Q: What surface does this nanobody cover on its target, a DUF779 domain-containing protein from Ideonella?

A: It covers a glycine- and cysteine-rich loop, an adjoining patch of aromatic side chains and part of a helix. The structures and binding changes here are all computed predictions, not measurements.

Q: I number both chains sequentially, without an antibody scheme. The target is: MTDVPRVVATEAARALLARLRAKHGEILIYQSHGCCDGSTPMAFKPTELNLGKDDLRYGEIDGTPLWMGRTQVDYTIGTQLILDVGQGSLGTFSLEDGEGQHFKTTSRAWTDQEFAWLRANPLE

The starting binder, our first reference, is: QVQLVETGGGLVQPGGSLRLSCTASGFISSFSVMTWYRQAPGKQRELVAVILGPGGVTNYTDSVRGRFTISRDNTKNMVYLQMNSLKPEDTAVYYCNVLFNESWGQGTQVTVSS

Co-folded model of the target and the binder:
Amino acid sequence: MTDVPRVVATEAARALLARLRAKHGEILIYQSHGCCDGSTPMAFKPTELNLGKDDLRYGEIDGTPLWMGRTQVDYTIGTQLILDVGQGSLGTFSLEDGEGQHFKTTSRAWTDQEFAWLRANPLE
Amino acid sequence: QVQLVETGGGLVQPGGSLRLSCTASGFISSFSVMTWYRQAPGKQRELVAVILGPGGVTNYTDSVRGRFTISRDNTKNMVYLQMNSLKPEDTAVYYCNVLFNESWGQGTQVTVSS
Repeated sequence: MTDVPRVVATEAARALLARLRAKHGEILIYQSHGCCDGSTPMAFKPTELNLGKDDLRYGEIDGTPLWMGRTQVDYTIGTQLILDVGQGSLGTFSLEDGEGQHFKTTSRAWTDQEFAWLRANPLE
Repeated sequence: QVQLVETGGGLVQPGGSLRLSCTASGFISSFSVMTWYRQAPGKQRELVAVILGPGGVTNYTDSVRGRFTISRDNTKNMVYLQMNSLKPEDTAVYYCNVLFNESWGQGTQVTVSS
């Protein structure tokens, strides 16, 4: 009955998302990266972005969708993506930048049962 | 860390246009966040434009929205800033960078004066 979520979040990340929704209304997360080794999902209002056919809705957290570029999916789908929070602004236009925080991701391996479910329920 | 080189600045009259270019010395993923900043004399460096995602999702500071366009060419490892309808308040040294990179290039001077 319960789906296997491709993206989940820590309590800190859920709390930050709730604050952003309260302050800004409807938001989304776009999975982004820095140089070298850092991922940095970023929150925006939907009207701030020009999402198109090269972007995919990868999952959601408490009703907040997470998007990424279609070509990025193959690099992400092998593990569960875990949204977390780091301290400090990154100096970008993202909504969490105004809160003095930033998003980051970690990952965990699927269990065999989860992997079987995911194979039966592929992304579009 | 990546080395960035900015080019394309110059002296231009109000209402004019310039196109800035940014090259990187190392690999920059098409998934990377690339950003233009500017710094006027005596002021802190400020965010101008950002591009993210391989499809070119963009955002801008309000003072340049509609006048400036950031774009990237992932095959050439290049990022651009097309600046139209330039104003004297756009006068600054312009820098590009990639998120999490701590090294800065020399920048490129843009001067808008009548």

The first step combines G53N, P54V and F100Y. Binder Gly53 grazes target Tyr30, Pro54 rests on target Gly69, and Phe100 lies against target Gly34, Gly38, Thr40 and Leu90. Is predicted binding tighter or looser?

A: Far looser. No reliable bound arrangement emerges, and no single substitution can be blamed.

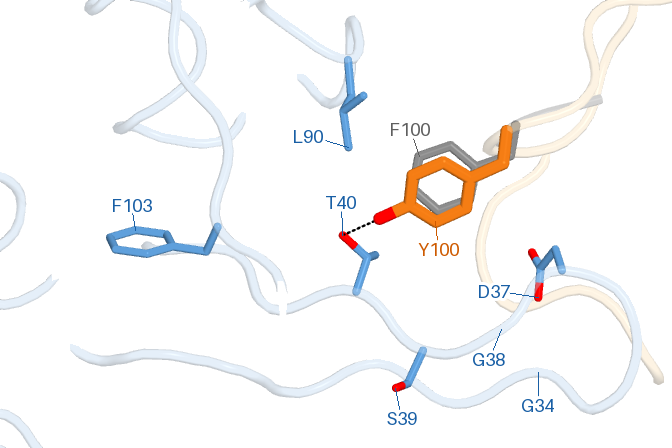
F100Y near target Gly38, Thr40 and Leu90, with the old side chain gray, the new one orange and target residues blue. Only one of the repeated predictions is pictured each time, with dashes for its possible hydrogen bonds; the text goes by what most predictions agree on, which may be fewer bonds.

Q: Binder Leu52, in CDR2, nestles against target Tyr30 and Phe44. Relative to the reference, is L52I modelled as a tighter or looser binder?

A: Looser, and its placement is uncertain. Isoleucine branches closer to the backbone, which may fit these rings poorly.

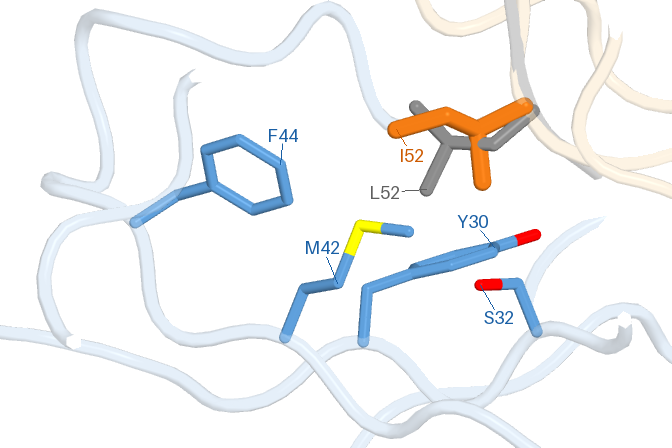
L52I with target Tyr30, Met42 and Phe44.

Q: Binder Gly56 only brushes target Asn50. Is binding expected to be weaker or stronger with G56R?

A: Neither. Arginine also just brushes Asn50, probably remaining in solvent. CDR2 loses some contact with target Tyr30, Gly69 and Asn50 at no evident cost.

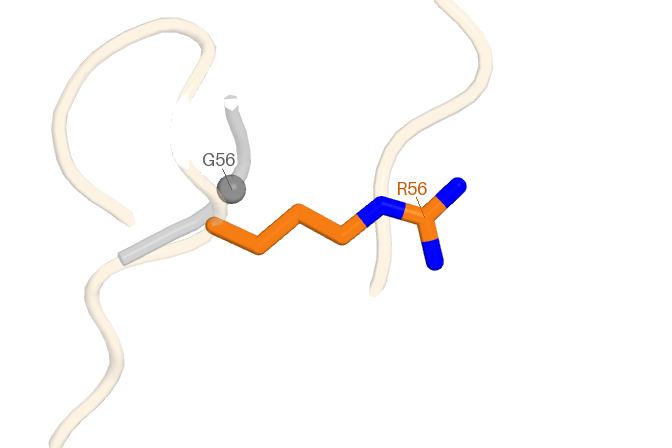
G56R, with no target residue close enough to draw.

Q: Now V57I, N59M and F100Y. In CDR2, Val57 touches target Tyr30 and Leu49, and Asn59 target Phe93; CDR3's Phe100 lies on the glycine-rich loop and target Leu90. Is predicted binding worse or better?

A: Far better, and this becomes the reference. Ile57 keeps valine's partners, Met59 adds target Phe44 and Glu48, and Tyr100 hydrogen-bonds to the backbone of target Ser39. Extra nonpolar contact may explain the gain, though this step cannot apportion credit.

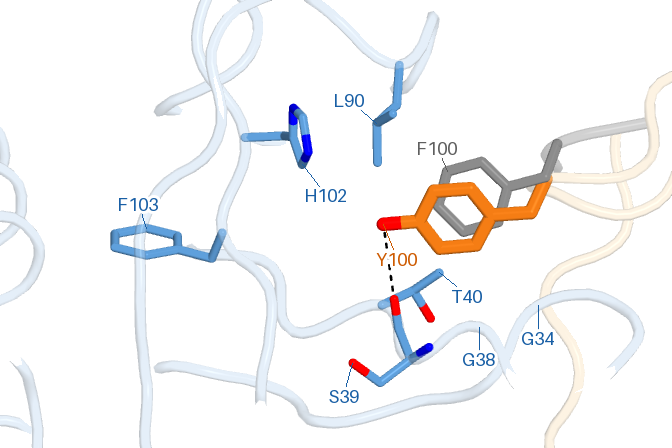
F100Y with target Gly38, Ser39, Thr40 and Leu90.

Q: Y100F removes the hydroxyl from binder Tyr100, which bonds to target Ser39 and leans on Gly38, Thr40 and Leu90. State whether that is predicted to be favourable or unfavourable.

A: Neither; it looks neutral. The ring keeps those neighbours without the hydrogen bond, so the hydroxyl seems dispensable. The reference retains Tyr100.

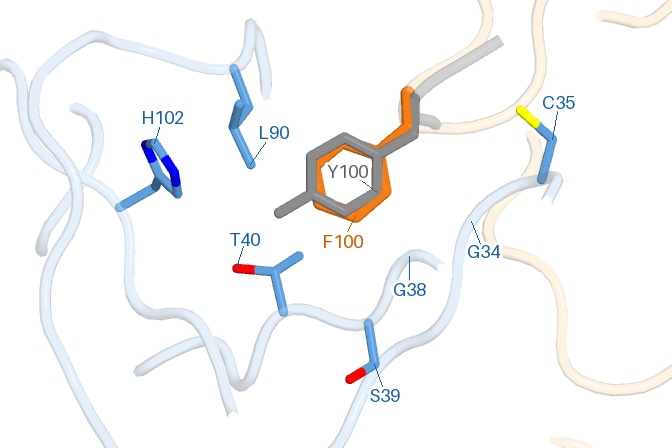
Y100F with target Gly38, Ser39, Thr40 and Leu90.

Q: Binder Val33 bonds backbone to backbone with target His33 and touches Met42. Binder Val50 meets target Phe93, and Gly53 skims target Tyr30 and Ser32. Tell me plainly whether V33S, V50P and G53L together help or harm predicted binding.

A: They harm it greatly, leaving no dependable complex. Lost nonpolar contact, a proline-distorted strand or crowding at position 53 could each contribute.

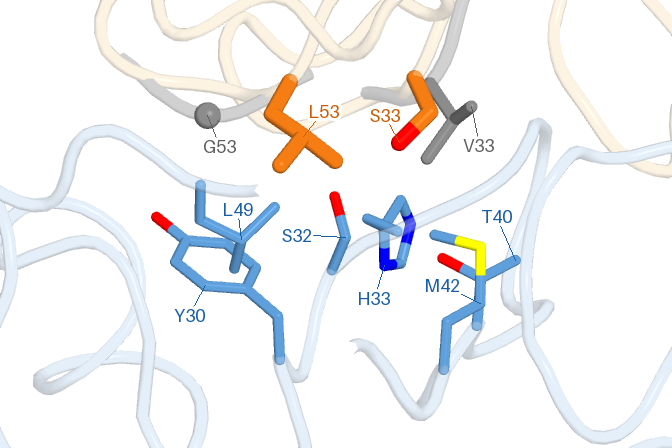
V33S and G53L, laid onto the earlier design's pose, near target Tyr30, His33 and Met42.

Q: Binder Ser32, in CDR1, lightly touches target Ser32, His33 and Gly34. Tighter or looser modelled binding after S32R?

A: Looser. Arginine finds no real partner, while binder Val33 loses its bond to target His33, and binder Val98 leaves target Gly34 and Cys35. The long side chain probably disturbs the fit against this loop.

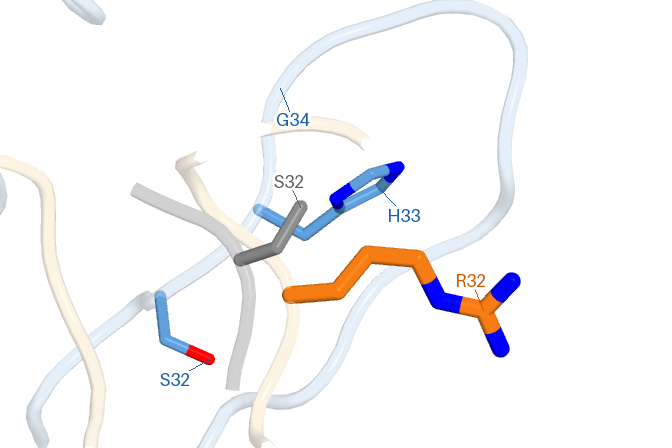
S32R with target Ser32, His33 and Gly34.

Q: Take G55N, L99F and Y100D. Binder Gly55 grazes target Asp54. Binder Leu99 shares a backbone hydrogen bond with target Cys35 and touches Thr40 and Leu90, beside Tyr100's contacts. Against the reference, is this a tighter or looser binder in the model?

A: Neither; predicted affinity is about the same. Asn55 hydrogen-bonds to target Asp54 and Asp55, and Phe99 adds target Met42 and Thr92, but Asp100 gives up nearly all the ring's contacts. Gains and losses may cancel.

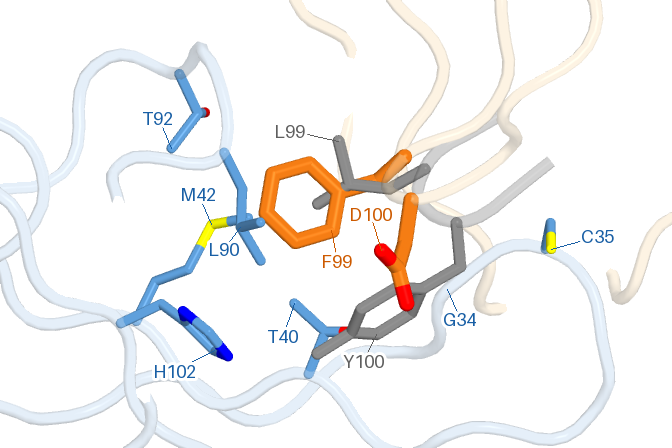
L99F and Y100D with target Cys35, Thr40, Met42, Leu90 and Thr92.

Q: Next are I57L, Y100F and N101G. Binder Ile57 sits against target Tyr30 and Leu49, Tyr100 bonds to target Ser39, and Asn101 touches target Cys35. Weaker or stronger, as computed?

A: Much weaker, with no trustworthy placement. Y100F alone is neutral, so suspicion falls on the reshaped side chain at 57, a more flexible CDR3, or the combination.

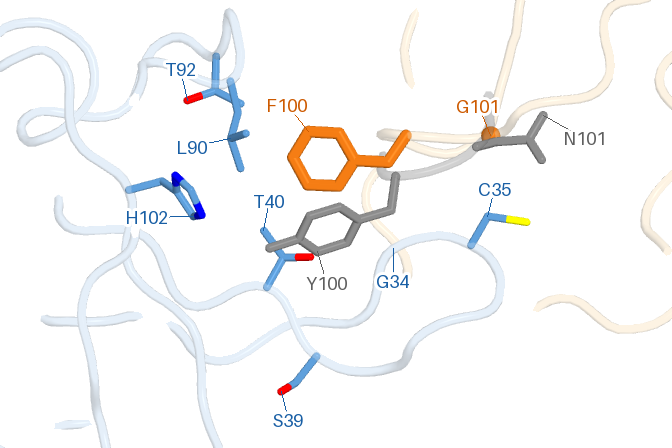
Y100F and N101G near target Cys35, Ser39 and Leu90.

Q: Binder Leu99 holds the backbone of target Cys35 and touches Thr40 and Leu90. Is predicted binding worse or better with L99Q?

A: Neither; essentially unchanged. Glutamine keeps the Cys35 bond and Thr40 contact, and a hydrogen bond to Leu90's backbone may offset the lost nonpolar contact.

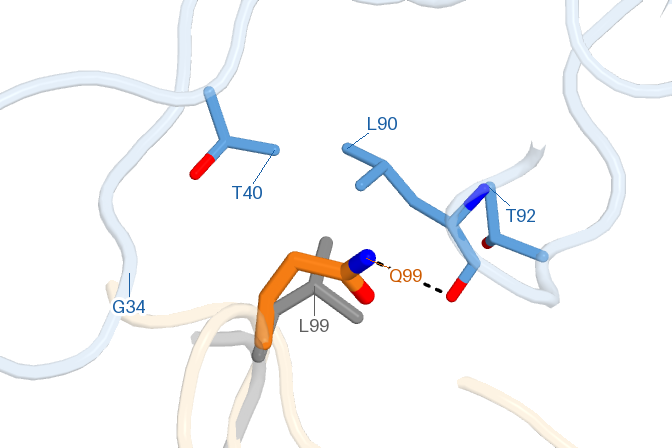
L99Q with target Thr40, Leu90 and Thr92.

Q: Binder Val98, in CDR3, rests on target Gly34 and Cys35. Does the model make V98R favourable or unfavourable?

A: Unfavourable. Arginine reaches target Asp37 instead, and the backbone bonds from binder Val33 to target His33 and binder Leu99 to target Cys35 disappear. A nearby opposite charge apparently cannot repay that disruption.

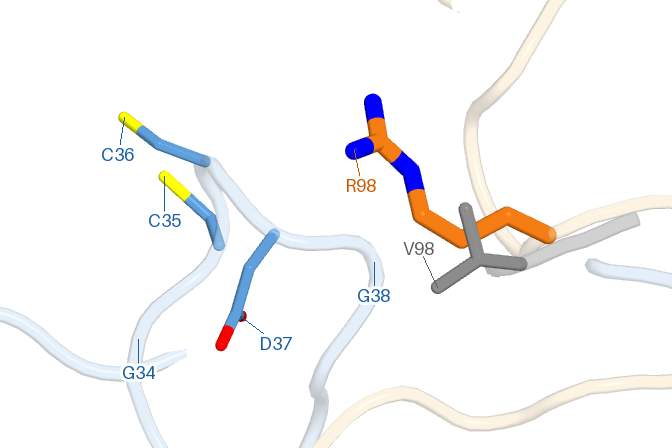
V98R with target Gly34, Cys35 and Asp37.

Q: Binder Met59 spans target Phe44, Glu48 and Phe93. Does reverting it, M59N, help or harm predicted binding?

A: It harms it greatly. Asparagine reaches only Phe93. This isolates Met59 as important to the earlier gain, probably because a long, flexible, nonpolar chain fills the space between the aromatic rings.

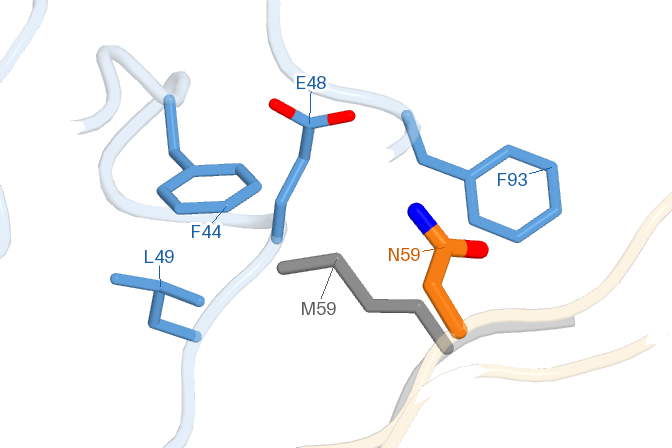
M59N with target Phe44, Glu48, Leu49 and Phe93.

Q: Binder Pro54, in CDR2, rests on target Gly69. Tighter or looser predicted binding after P54G?

A: Neither, really. Glycine hardly reaches the target, but new hydrogen bonds join binder Gly53 to target Ser32 and binder Tyr100 to target His102, perhaps compensating. Proline's rigidity seems inessential.

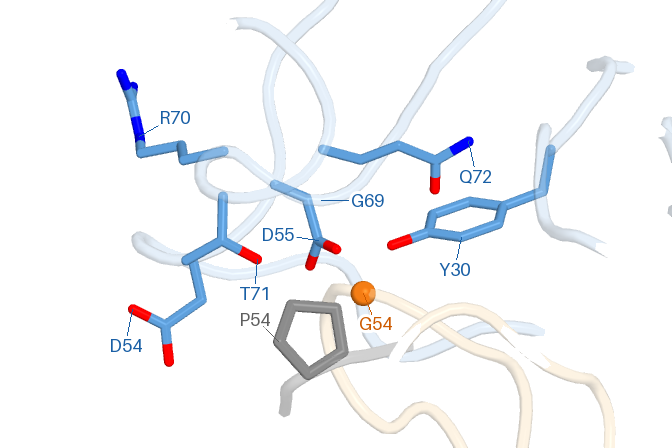
P54G with target Tyr30, Gly69 and Thr71.

Q: Binder Phe31, in CDR1, lies against target His33, Thr71, Gln72 and Tyr75, with backbone bonds to target Ser32 and His33. Relative to the reference, is F31D expected to bind more tightly or loosely?

A: More tightly, and it becomes the reference. Aspartate keeps the His33 bond and Gln72 contact, and hydrogen-bonds to Thr71 and Tyr75. These hydroxyl-bearing helix residues seem to suit a carboxylate better than a ring.

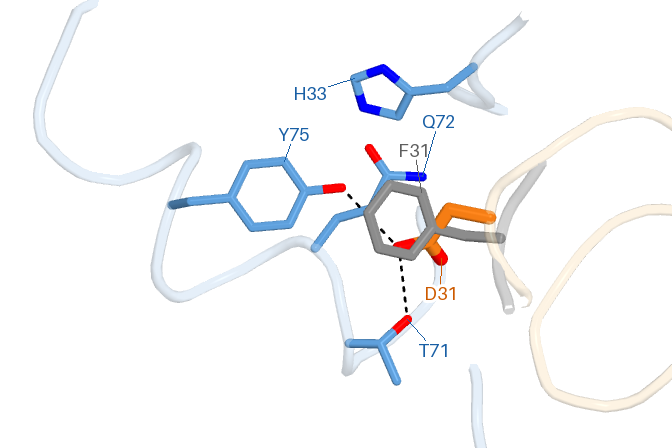
F31D with target His33, Thr71, Gln72 and Tyr75.

Q: Binder Leu99 still bonds to target Cys35 and touches Thr40 and Leu90. Is modelled binding weaker or stronger with L99K?

A: Much weaker. Lysine keeps those contacts, adds target Thr92 and bonds to Leu90's backbone, so the contacts do not explain the loss. Since neutral glutamine is tolerated, partly burying an unpaired positive charge is a plausible cause.

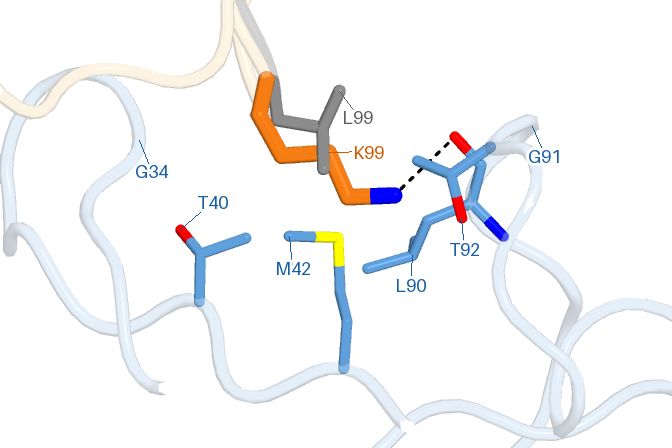
L99K with target Thr40, Leu90 and Thr92.

Q: Consider D31F, V50Y and P54N. Binder Asp31 bonds to target Thr71 and Tyr75, Val50 touches target Phe93, and Pro54 now meets target Asp54, Gly69 and Thr71. Worse or better predicted binding?

A: Far worse. Phe31 forfeits aspartate's side-chain bonds, Tyr50 trades target Phe93 for Thr92, and Asn54 bonds to target Thr71. Binder Tyr37 also loses its bond to target Gly91. Undoing F31D probably costs something, but the other substitutions' shares are unknown.

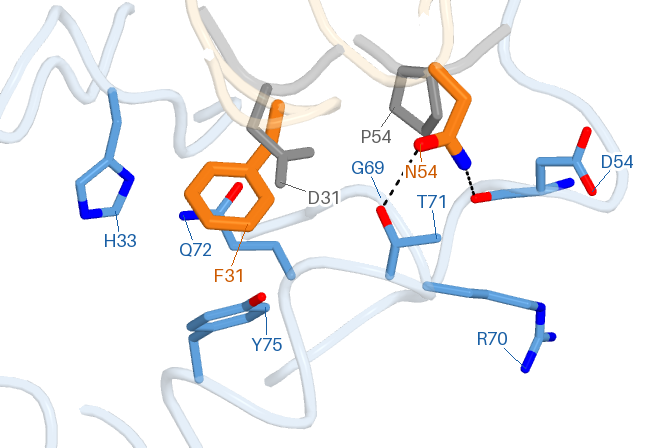
D31F and P54N with target His33, Thr71, Gln72 and Tyr75.

Q: Binder Ser32 skims target His33 and Gly34, Leu52 touches target Tyr30 and Phe44, and Val98 touches target Gly34 and Cys35. State whether S32T, L52W and V98T together are computed to be favourable or unfavourable.

A: Strongly unfavourable, and the complex cannot be placed reliably. Tryptophan may overfill a site that already disfavours isoleucine, but the substitutions are not separated here.

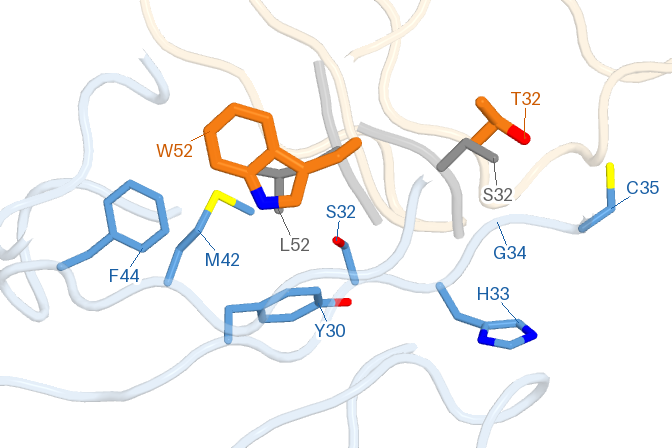
L52W and S32T near target Tyr30, His33, Gly34 and Phe44.

Q: And S32T alone, at that light contact with target His33 and Gly34? Does it help or harm in the prediction?

A: It helps, and becomes the reference. Threonine touches the same residues just as lightly, and binder Leu99 gains target Thr92. Contacts explain little; a small branched side chain may steady CDR1. The previous loss therefore probably involves L52W or V98T.

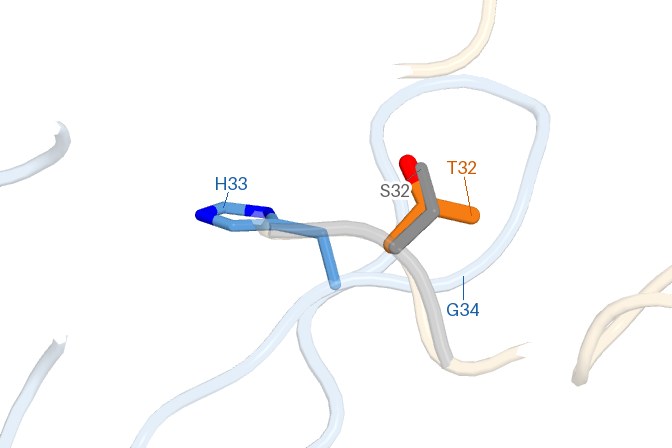
S32T with target His33 and Gly34.

Q: Binder Asn101, in CDR3, touches target Cys35. Tighter or looser predicted binding after N101W?

A: Far looser. Tryptophan adds target Cys36, but binder Leu99 leaves target Leu90 and binder Tyr100 leaves target Gly38. Its bulk probably shifts CDR3.

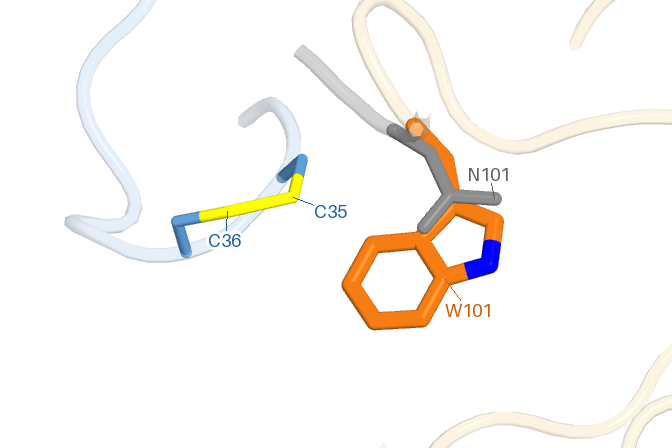
N101W with target Cys35 and Cys36.

Q: Which design is best overall?

A: The one carrying F31D, S32T, V57I, N59M and F100Y. It has a confidently modelled interface and is predicted to bind far better than the start. Its sequence is: QVQLVETGGGLVQPGGSLRLSCTASGFISSDTVMTWYRQAPGKQRELVAVILGPGGITMYTDSVRGRFTISRDNTKNMVYLQMNSLKPEDTAVYYCNVLYNESWGQGTQVTVSS

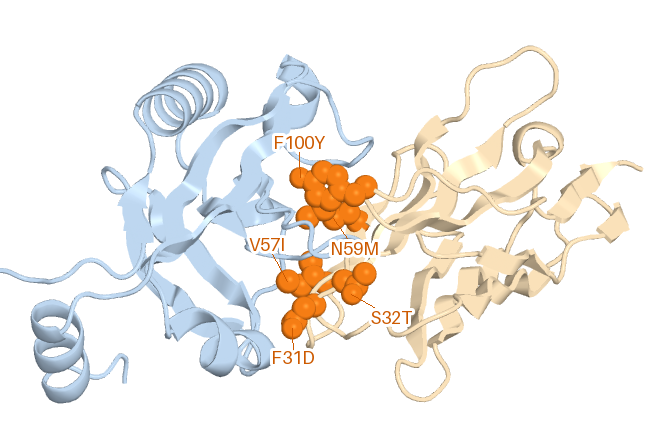
The final complex, with the target pale blue, the binder pale orange and side chains that differ from the start as orange spheres.

Q: What does this target want from a binder?

A: The predictions favour backbone hydrogen bonds to its glycine-rich loop, from binder positions 31 and 33 to target His33 and from 99 to target Cys35. Nearby they prefer aspartate at 31, facing target Thr71 and Tyr75, threonine at 32 and compact valine at 98. Position 99 accepts leucine or neutral glutamine, and 100 either tyrosine or phenylalanine.

Over target Tyr30, Phe44, Leu49 and Phe93, they favour well-fitted nonpolar side chains, notably methionine at binder 59 and leucine at 52. Ile57, Val50 and framework Leu47 complete that patch, though their separate contributions are untested. Binder positions 54 and 56 appear more forgiving.

The predictions argue against positive charge at binder 32, 98 or 99, isoleucine at 52, a short polar residue at 59 and tryptophan at 101. An added contact seems to be worth little when it unsettles those already holding the target's loop.